The target was a type II toxin-antitoxin system HicB family antitoxin from Eubacteriales.

Target sequence: MKENYVYPAVFTKTEQGNIEITFLDFPEIIAEASSTDEALKTAQEALAISILGYLEEKRELPEASFLMEGVIYIQVWMPFFKNMAKEVYVRKSVTIPEWLDILAKKNSVNYSAALVKGIKSELGIEN

Starting minibinder sequence: NIEEFLRSLSKEERAKLREELIPLLRELHKEFRKNMYGEDASEIIEEIWFGQKILRELRRIEAQ

This is the structural model for those sequences.
Amino acid sequence: MKENYVYPAVFTKTEQGNIEITFLDFPEIIAEASSTDEALKTAQEALAISILGYLEEKRELPEASFLMEGVIYIQVWMPFFKNMAKEVYVRKSVTIPEWLDILAKKNSVNYSAALVKGIKSELGIEN
Amino acid sequence: NIEEFLRSLSKEERAKLREELIPLLRELHKEFRKNMYGEDASEIIEEIWFGQKILRELRRIEAQ
């Protein structure tokens, strides 16, 4: 699986002042946001969700269209989204050394992902 | 099977379903934005996938 995907989106201002988000290559994506800042985040999430759906159904992804103007290219990094659809997560309270917490925060470590990886390693589960 | 169900509907019934799905999908993406790090994220994703699958099938039927 590729880690990064880039597809062109079209942002269209509605009469209510919202932003409609559509993708040339994914006509079934229909999303809306209230500001440009939120539109970028919503576009990334919507694209990632659809890519996950294609992969779950083992469908071949469309080739990305290329346009010189009128589009905003949206990049998604799939490892961030990879497991959101499949797994039931439980909350756990854990304690780690302060020096490790400082380094983890500084390096943007995903604590939940690190914990899952560590537990899988202890159990001998590679994936 | 979804394709069989959709083909059993009239043209007007399919058009109404499409009209209802559009605002539903917009709302689902808003709900995902609020809940993406929460316990409900996977359920919201599956609802989005189902709605999108219906739209894809409706588009396929319409193109025939």
């Amino acid at each position: 699986m590729k880690e990064n995907y880039v597809y062109p989106a079209v942002f269209t201002k509605t009469e209510q002042g919202n932003i409609e988000i559509t993708f040339l290559d994914f006509p079934e994506i229909i999303a809306e946001a209230s500001s440009t800042d939120e539109a970028l985040k919503t576009a990334q999430e919507a694209l990632a969700i659809s890519i996950l759906g294609y992969l779950e159904e083992k469908r071949e992804l469309p080739e990305a269209s290329f346009l010189m103007e009128g589009v905003i290219y949206i990049q998604v990094w799939m490892p961030f989204f990879k497991n959101m659809a499949k797994e039931v997560y439980v909350r756990k309270s854990v304690t780690i050394p302060e020096w490790l917490d400082i380094l983890a925060k500084k390096n943007s470590v995903n604590y939940s992902a690190a914990l899952v990886k560590g537990i899988k390693s202890e159990l001998g589960i590679e994936n | 099977n979804i394709e069989e169900f959709l083909r059993s509907l009239s043209k007007e019934e399919r058009a109404k379903l499409r009209e209802e799905l559009i605002p539903l999908l917009r709302e689902l993406h808003k709900e995902f934005r609020k809940n993406m790090y929460g316990e409900d994220a996977s359920e919201i994703i599956e609802e989005i996938w189902f709605g999108q699958k219906i739209l894809r099938e409706l588009r396929r039927i319409e193109a025939q």

All structures were modeled, and every effect on binding is a computed estimate that no experiment has tested.

The first step, p.Arg33Glu/p.Lys53Arg/p.Arg59Lys, scored far below the starting design. In binder helix 2, Arg33 had formed salt bridges with target Glu38 and Glu45. Glutamate gave up both, hydrogen-bonding to target Thr42 but placing a negative charge beside Glu45. The two conservative substitutions in helix 3 left their contacts unchanged, so the charge reversal was the likeliest cause, although it was not tested alone.

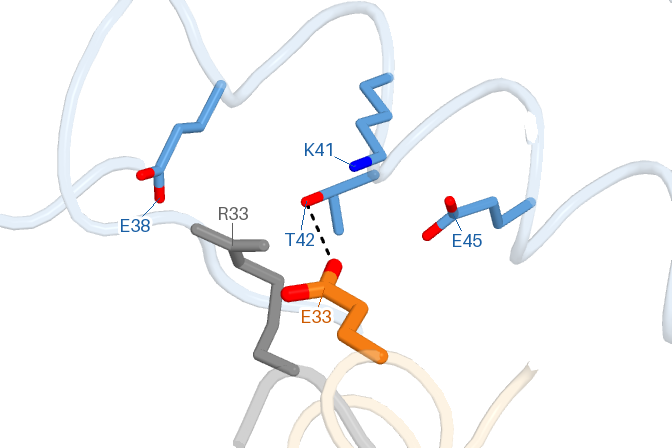
The p.Arg33Glu site, with the old side chain in gray, the new one in orange, and target Glu38, Lys41, Thr42 and Glu45 in blue. These views use one predicted model apiece and draw its polar contacts as dashes; the text follows the consensus of the predictions, so the two can differ.

The substitution p.His29Phe, in helix 2, was inferior by the score, leaving the starting design as the running best. Histidine had rested against target Ala31 and Ala46, and phenylalanine kept both while also reaching Ile30. Among several shifts elsewhere, binder Arg26 lost target Ala31 and binder Ile48 lost target Ile49. The larger, nonpolar ring may have disturbed the fit of its neighbors.

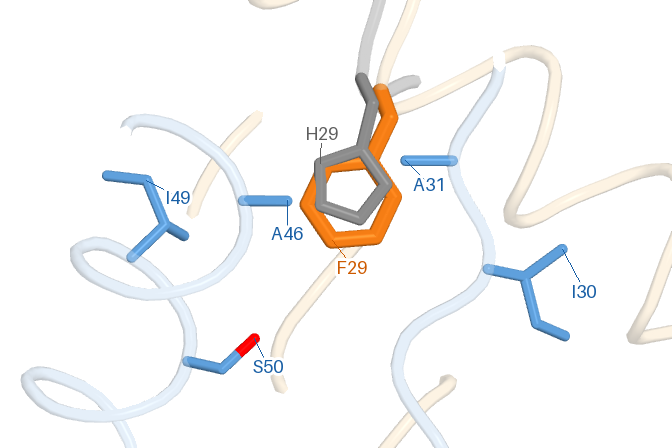
Binder p.His29Phe with target Ile30, Ala31, Ala46, Ile49 and Ser50.

With p.Gln52Lys, the design scored far below the running best. This helix 3 glutamine had lain against target Glu28 and hydrogen-bonded to target Ser50. The variant could not be placed reliably on the target, so its contacts were unknown. One possibility was that the serine needed a hydrogen-bond acceptor, which the lysine side chain cannot provide.

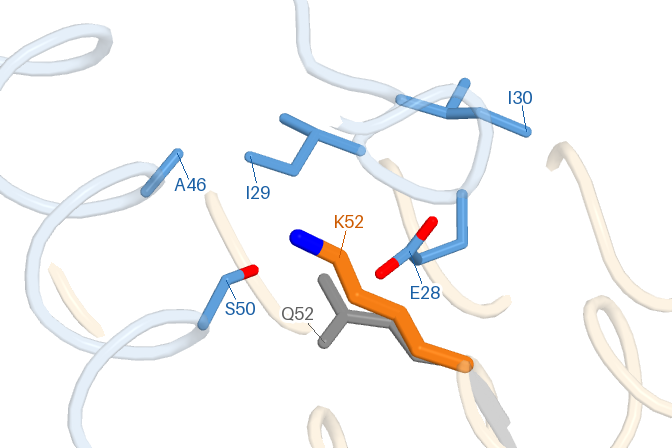
The p.Gln52Lys variant laid onto the earlier pose, with target Glu28, Ile29, Ile30, Ala46 and Ser50.

Next came p.Ile22Met in helix 2, which was far inferior by the score. Methionine contacted target Ile30 just as isoleucine had. Binder Leu25 lost its own contact with Ile30, while binder Arg59 gained a hydrogen bond to the backbone of target Pro27. These modest changes did not explain so large a drop.

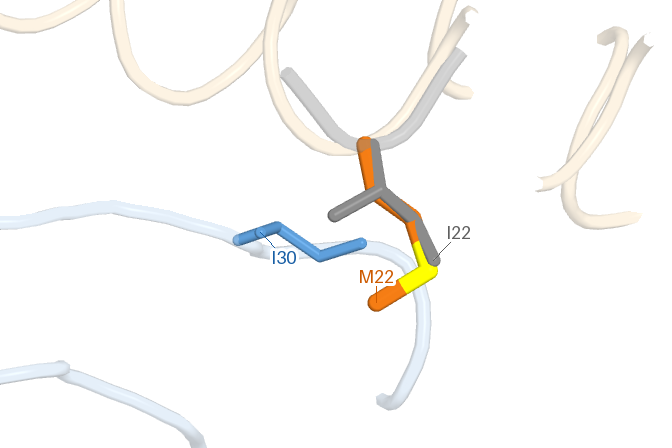
Binder p.Ile22Met beside target Ile30.

The step p.Lys53Glu scored about level with the running best and was not kept. The helix 3 lysine had only grazed target Glu57, whereas glutamate formed a salt bridge with target Arg59. Meanwhile, binder Arg56 lost its bridge to target Glu57 and its packing against target Arg59. The gain and the losses plausibly canceled out.

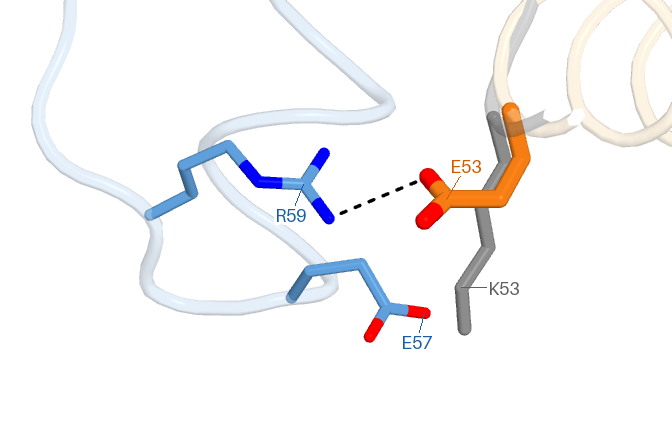
The p.Lys53Glu site with target Glu57 and Arg59.

In the loop between helices 2 and 3, p.Met36Leu scored below the running best. Methionine had packed against target Glu45, Phe80 and Met84, but leucine made only glancing contact with target Glu45 and Asn127. Binder Leu55 also lost target Ile30. The shorter, branched side chain apparently lacked the reach needed from this loop.

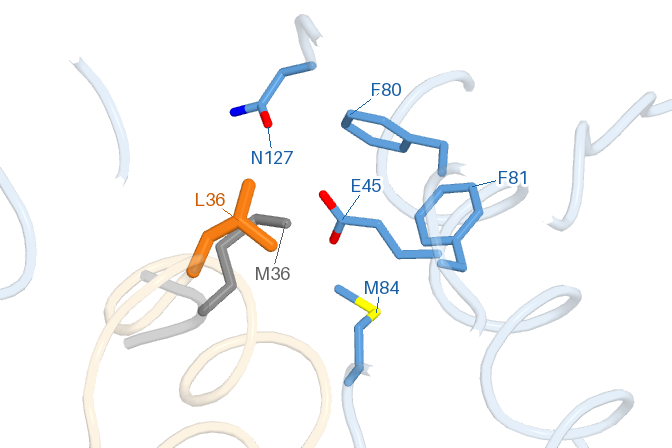
Binder p.Met36Leu with target Glu45, Phe80, Phe81, Met84 and Asn127.

The combination p.Met36Ile/p.Ala41Trp/p.Arg56Trp proved far inferior by the score. Isoleucine in the loop lost methionine's packing, much as leucine had. In helix 3, Trp41 reached target Met84 and Val88, where alanine had hardly made contact. Binder Trp56 still lay against target Glu28 and Arg59 but could not replace arginine's salt bridges to Glu28 and Glu57. The pose also shifted. The added hydrophobic contact seemed not to offset the losses, though no single substitution could be blamed.

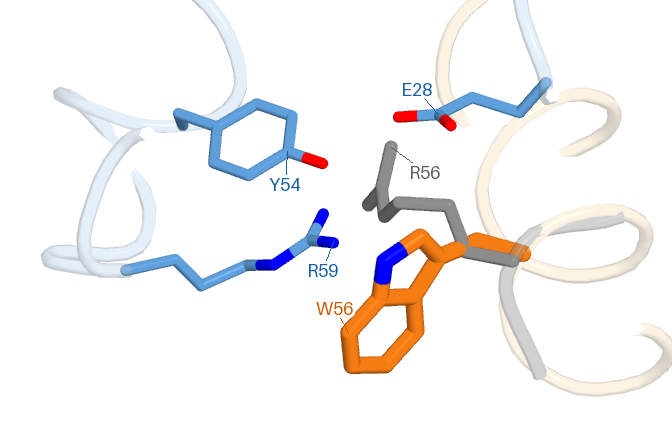
The p.Arg56Trp site, with the old binder laid onto the new pose, and target Glu28, Tyr54 and Arg59.

The step p.Leu25Val/p.Arg33Leu/p.Arg59Leu scored far below the running best. In helix 2, the shorter Val25 no longer reached target Ile30, and Leu33 retained packing against target Glu45 but neither of arginine's salt bridges. In helix 3, Leu59 contacted target Pro27 as before. Binder Lys53 gained a bridge to target Glu57, but the combined loss of ionic and nonpolar contacts along helix 2 probably outweighed it.

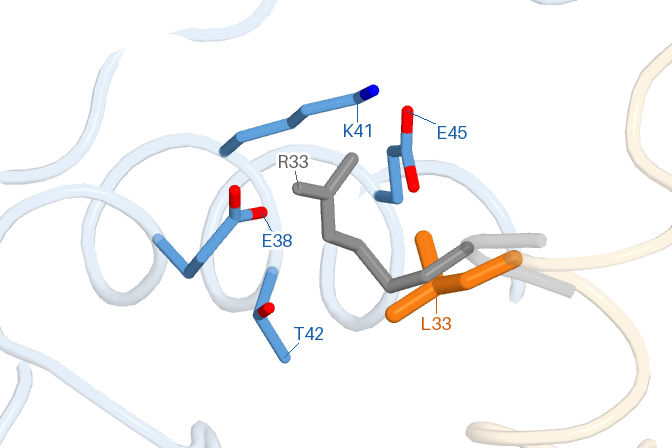
Binder p.Arg33Leu with target Glu38, Lys41, Thr42 and Glu45.

A design carrying p.Lys30Ala/p.Arg33Asn/p.Lys53Glu was inferior by the score. Alanine removed the salt bridge from helix 2 to target Glu32, and asparagine replaced arginine's two bridges with a hydrogen bond to target Glu45. Binder Glu53 again paired with target Arg59 while binder Arg56 lost its bridge to target Glu57. The drop was smaller than in the earlier steps that changed position 33, perhaps because asparagine kept a favorable polar link to Glu45.

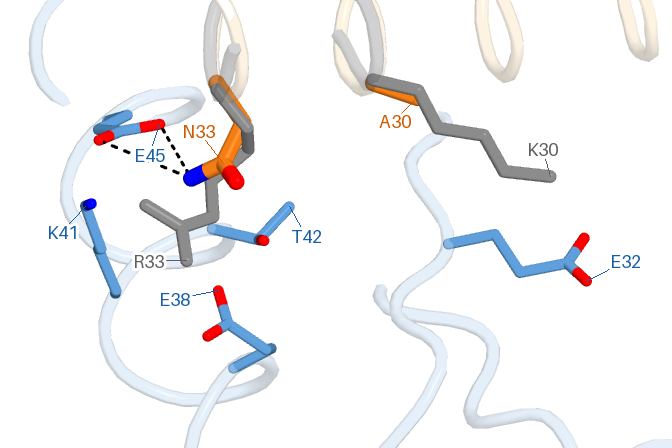
Binder p.Lys30Ala/p.Arg33Asn with target Glu32, Glu38, Lys41, Thr42 and Glu45.

Tried alone, p.Arg33Tyr scored far below the running best. Tyrosine lay against target Glu38, Lys41 and Glu45, covering much of the same surface as arginine without forming salt bridges. Binder Arg26 and Leu55 also lost packing against target Ala31 and Ile30, respectively. This step isolated position 33 and suggested that filling the space was no substitute for pairing with the two carboxylates.

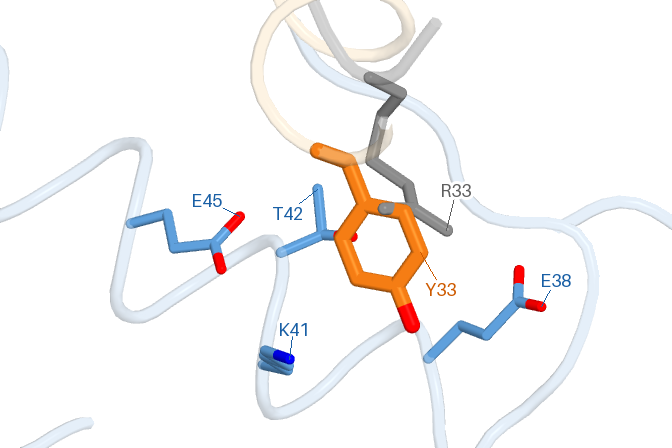
The p.Arg33Tyr site with target Glu38, Lys41, Thr42 and Glu45.

By the score, p.Phe32Asn/p.Ser42Asp/p.Arg56Trp was far inferior. In helix 2, Phe32 had covered target Glu45, Ile49 and Met84, whereas asparagine only hydrogen-bonded to Glu45. In helix 3, Asp42 lost serine's faint contact with target Met84 and Ala85, and Trp56 again lacked the bridges to target Glu28 and Glu57. Binder Trp49 found new partners but lost target Leu52 and its hydrogen bond to the backbone of target Ile49. Poorer hydrophobic packing and lost charge pairs may both have contributed.

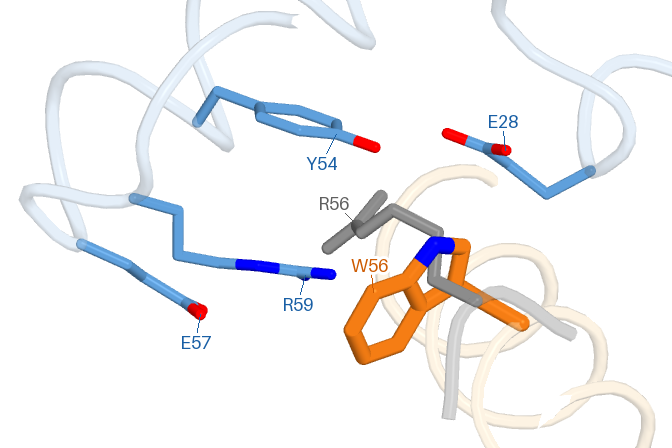
Binder p.Arg56Trp with target Glu28, Tyr54, Glu57 and Arg59.

The substitution p.Gln52Glu scored above the starting design and became the running best. Like glutamine, glutamate rested against target Glu28 and hydrogen-bonded to target Ser50. Along helix 3, Lys53 gained a salt bridge to target Glu57, and Arg56 moved its packing from target Arg59 to Tyr54. A carboxylate may accept the serine's hydrogen bond better than an amide, which would also fit the lysine result. Simple charge pairing did not explain the gain, since the neighboring target Glu28 is also acidic.

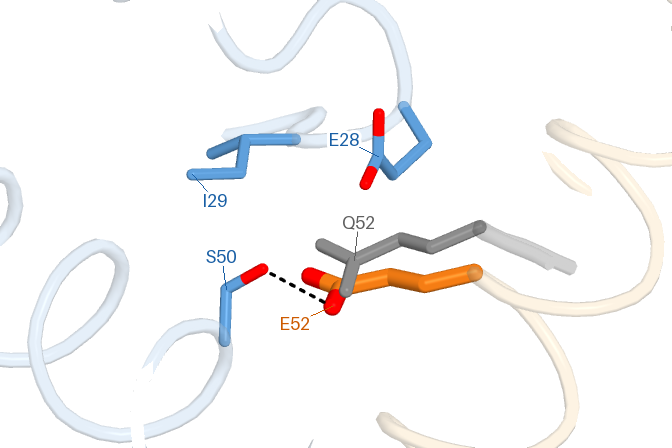
The p.Gln52Glu site with target Glu28, Ile29 and Ser50.

On the Glu52 background, p.Ile45Leu was inferior by the score. This helix 3 isoleucine had contacted target Ile49 and Ala85, and leucine kept only Ile49. Binder Phe32 and Arg33 also stopped packing against target Glu45. Because the two side chains are isomers, the result pointed to shape, with branching close to the backbone perhaps fitting this patch better.

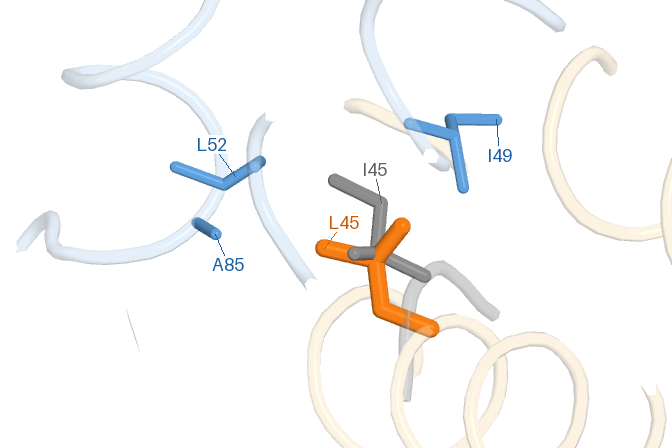
Binder p.Ile45Leu with target Ile49, Leu52 and Ala85.

The step p.Arg33Lys/p.Glu52Pro/p.Arg56Ser scored far below the running best. No dependable model of the complex emerged. The substitutions replaced both arginines that paired with target Glu38, Glu45, Glu28 and Glu57, along with the partner of target Ser50. Proline could also have distorted helix 3, since it lacks a backbone amide hydrogen. Whether lysine alone could serve at binder position 33 remained open.

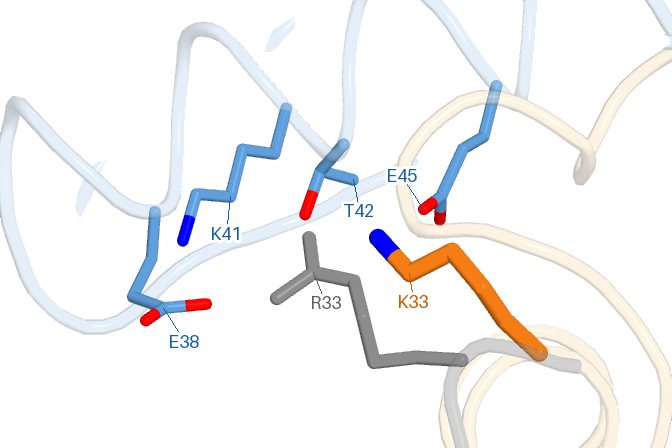
The p.Arg33Lys site, with the variant laid onto the earlier pose, and target Glu38, Lys41, Thr42 and Glu45.

With p.Phe32Leu/p.Ser42Glu/p.Ile45Phe, the design was far inferior by the score. Binder Leu32 kept target Ile49 but lost the ring's contacts with Glu45 and Met84. Binder Glu42 made no lasting contact where serine had brushed target Ala85, and binder Phe45, despite its bulk, touched only target Ile49. The bridge from binder Lys53 to target Glu57 also disappeared. Moving the aromatic ring from helix 2 to helix 3 seemed to suit this surface poorly, although the three effects could not be separated.

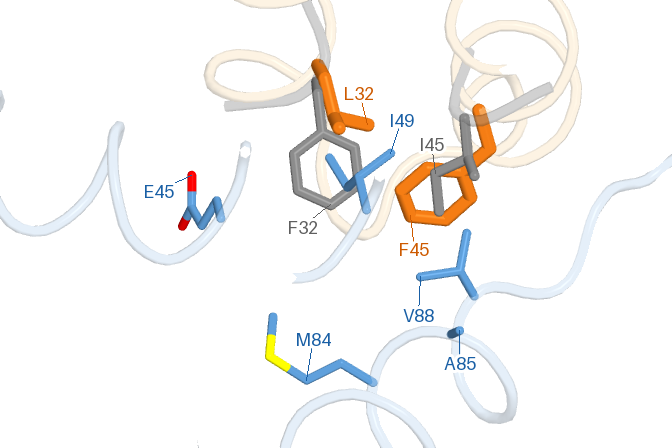
Binder p.Phe32Leu/p.Ile45Phe with target Glu45, Ile49, Met84, Ala85 and Val88.

The combination p.Ile22Lys/p.Arg26Lys/p.Phe32Tyr/p.Glu46Lys was superior by the score, and all four substitutions joined Glu52 in the running best. In helix 2, Lys22 kept the contact with target Ile30. Binder Arg26 had by then engaged only target Glu32, whereas lysine stretched across target Glu20, Ile30, Ala31 and Glu32 and formed a salt bridge with Glu20. Binder Tyr32 preserved phenylalanine's packing, and position 46 in helix 3 had no stable contact before or after. Binder Lys30 gained a bridge to target Glu32, while binder Leu25, Met36 and Lys53 lost contacts. The wider reach of Lys26 and the added positive charge near an acidic surface may have helped, but neither was isolated.

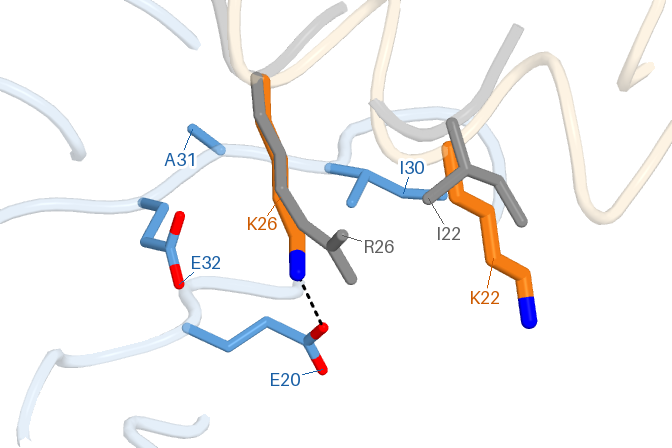
Binder p.Ile22Lys/p.Arg26Lys with target Glu20, Ile30, Ala31 and Glu32.

Built on that design, p.Glu27Lys/p.Met36Arg/p.Ile45Val scored above it and was kept. The loop methionine had by now been only skimming target Glu45, and arginine formed a salt bridge there. Binder Val45 held on to target Ile49 and Met84, though not Ala85, and retained isoleucine's branching near the backbone. Position 27 in helix 2 had no persistent contact with either side chain, while nearby Lys30 added packing against target Glu32. The new bridge was a plausible source of the gain, but the other substitutions could have shared in it.

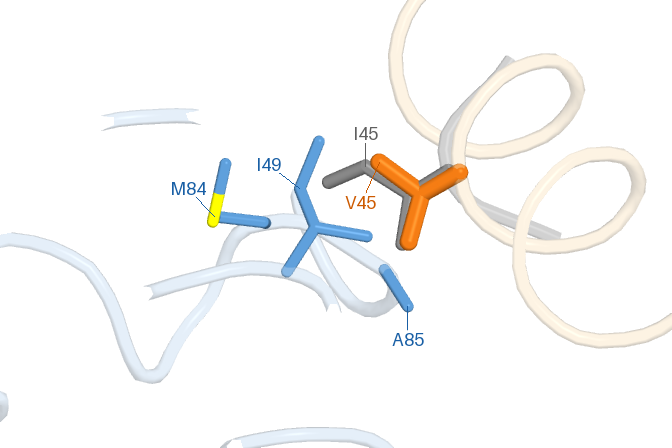
The p.Ile45Val site with target Ile49, Met84 and Ala85.

That design was the overall best, carrying p.Ile22Lys/p.Arg26Lys/p.Glu27Lys/p.Phe32Tyr/p.Met36Arg/p.Ile45Val/p.Glu46Lys/p.Gln52Glu. It scored far above the start, and its interface was predicted with confidence.

Final sequence: NIEEFLRSLSKEERAKLREELKPLLKKLHKEYRKNRYGEDASEIVKEIWFGEKILRELRRIEAQ

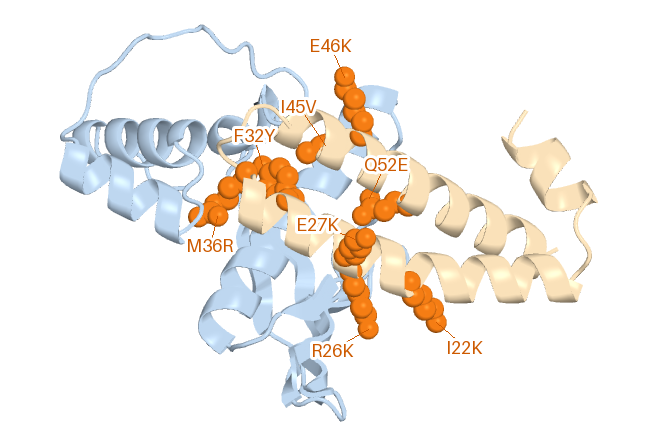
The whole final complex, with the target in pale blue, the binder in pale orange, and side chains that differ from the start as orange spheres.

Against this target, the predictions favored basic side chains around a closely fitted hydrophobic center. Binder Arg33 paired with target Glu38 and Glu45, and every step that replaced it scored lower. Binder Lys26 and Lys30 served the patch at target Glu20 and Glu32, binder Arg36 reached target Glu45, and binder Arg56 bridged target Glu28 and Glu57, although support for these came only from combined substitutions. Binder position 52 was the exception, favoring glutamate opposite target Ser50.

At the center, over target Ile49 and Met84, the favored designs had an aromatic ring at binder position 32 and a beta-branched isoleucine or valine at 45. Binder Trp49, never varied, packed alongside and hydrogen-bonded to the target backbone. Histidine was preferred to phenylalanine at binder position 29, and a long, flexible side chain suited 36.

The predictions argued against an uncharged or acidic residue at binder position 33, lysine at 52, methionine at 22, and leucine at 36 or 45. With less certainty, because other substitutions came with them, they also disfavored proline at 52, loss of the ring at 32, and replacement of Arg56.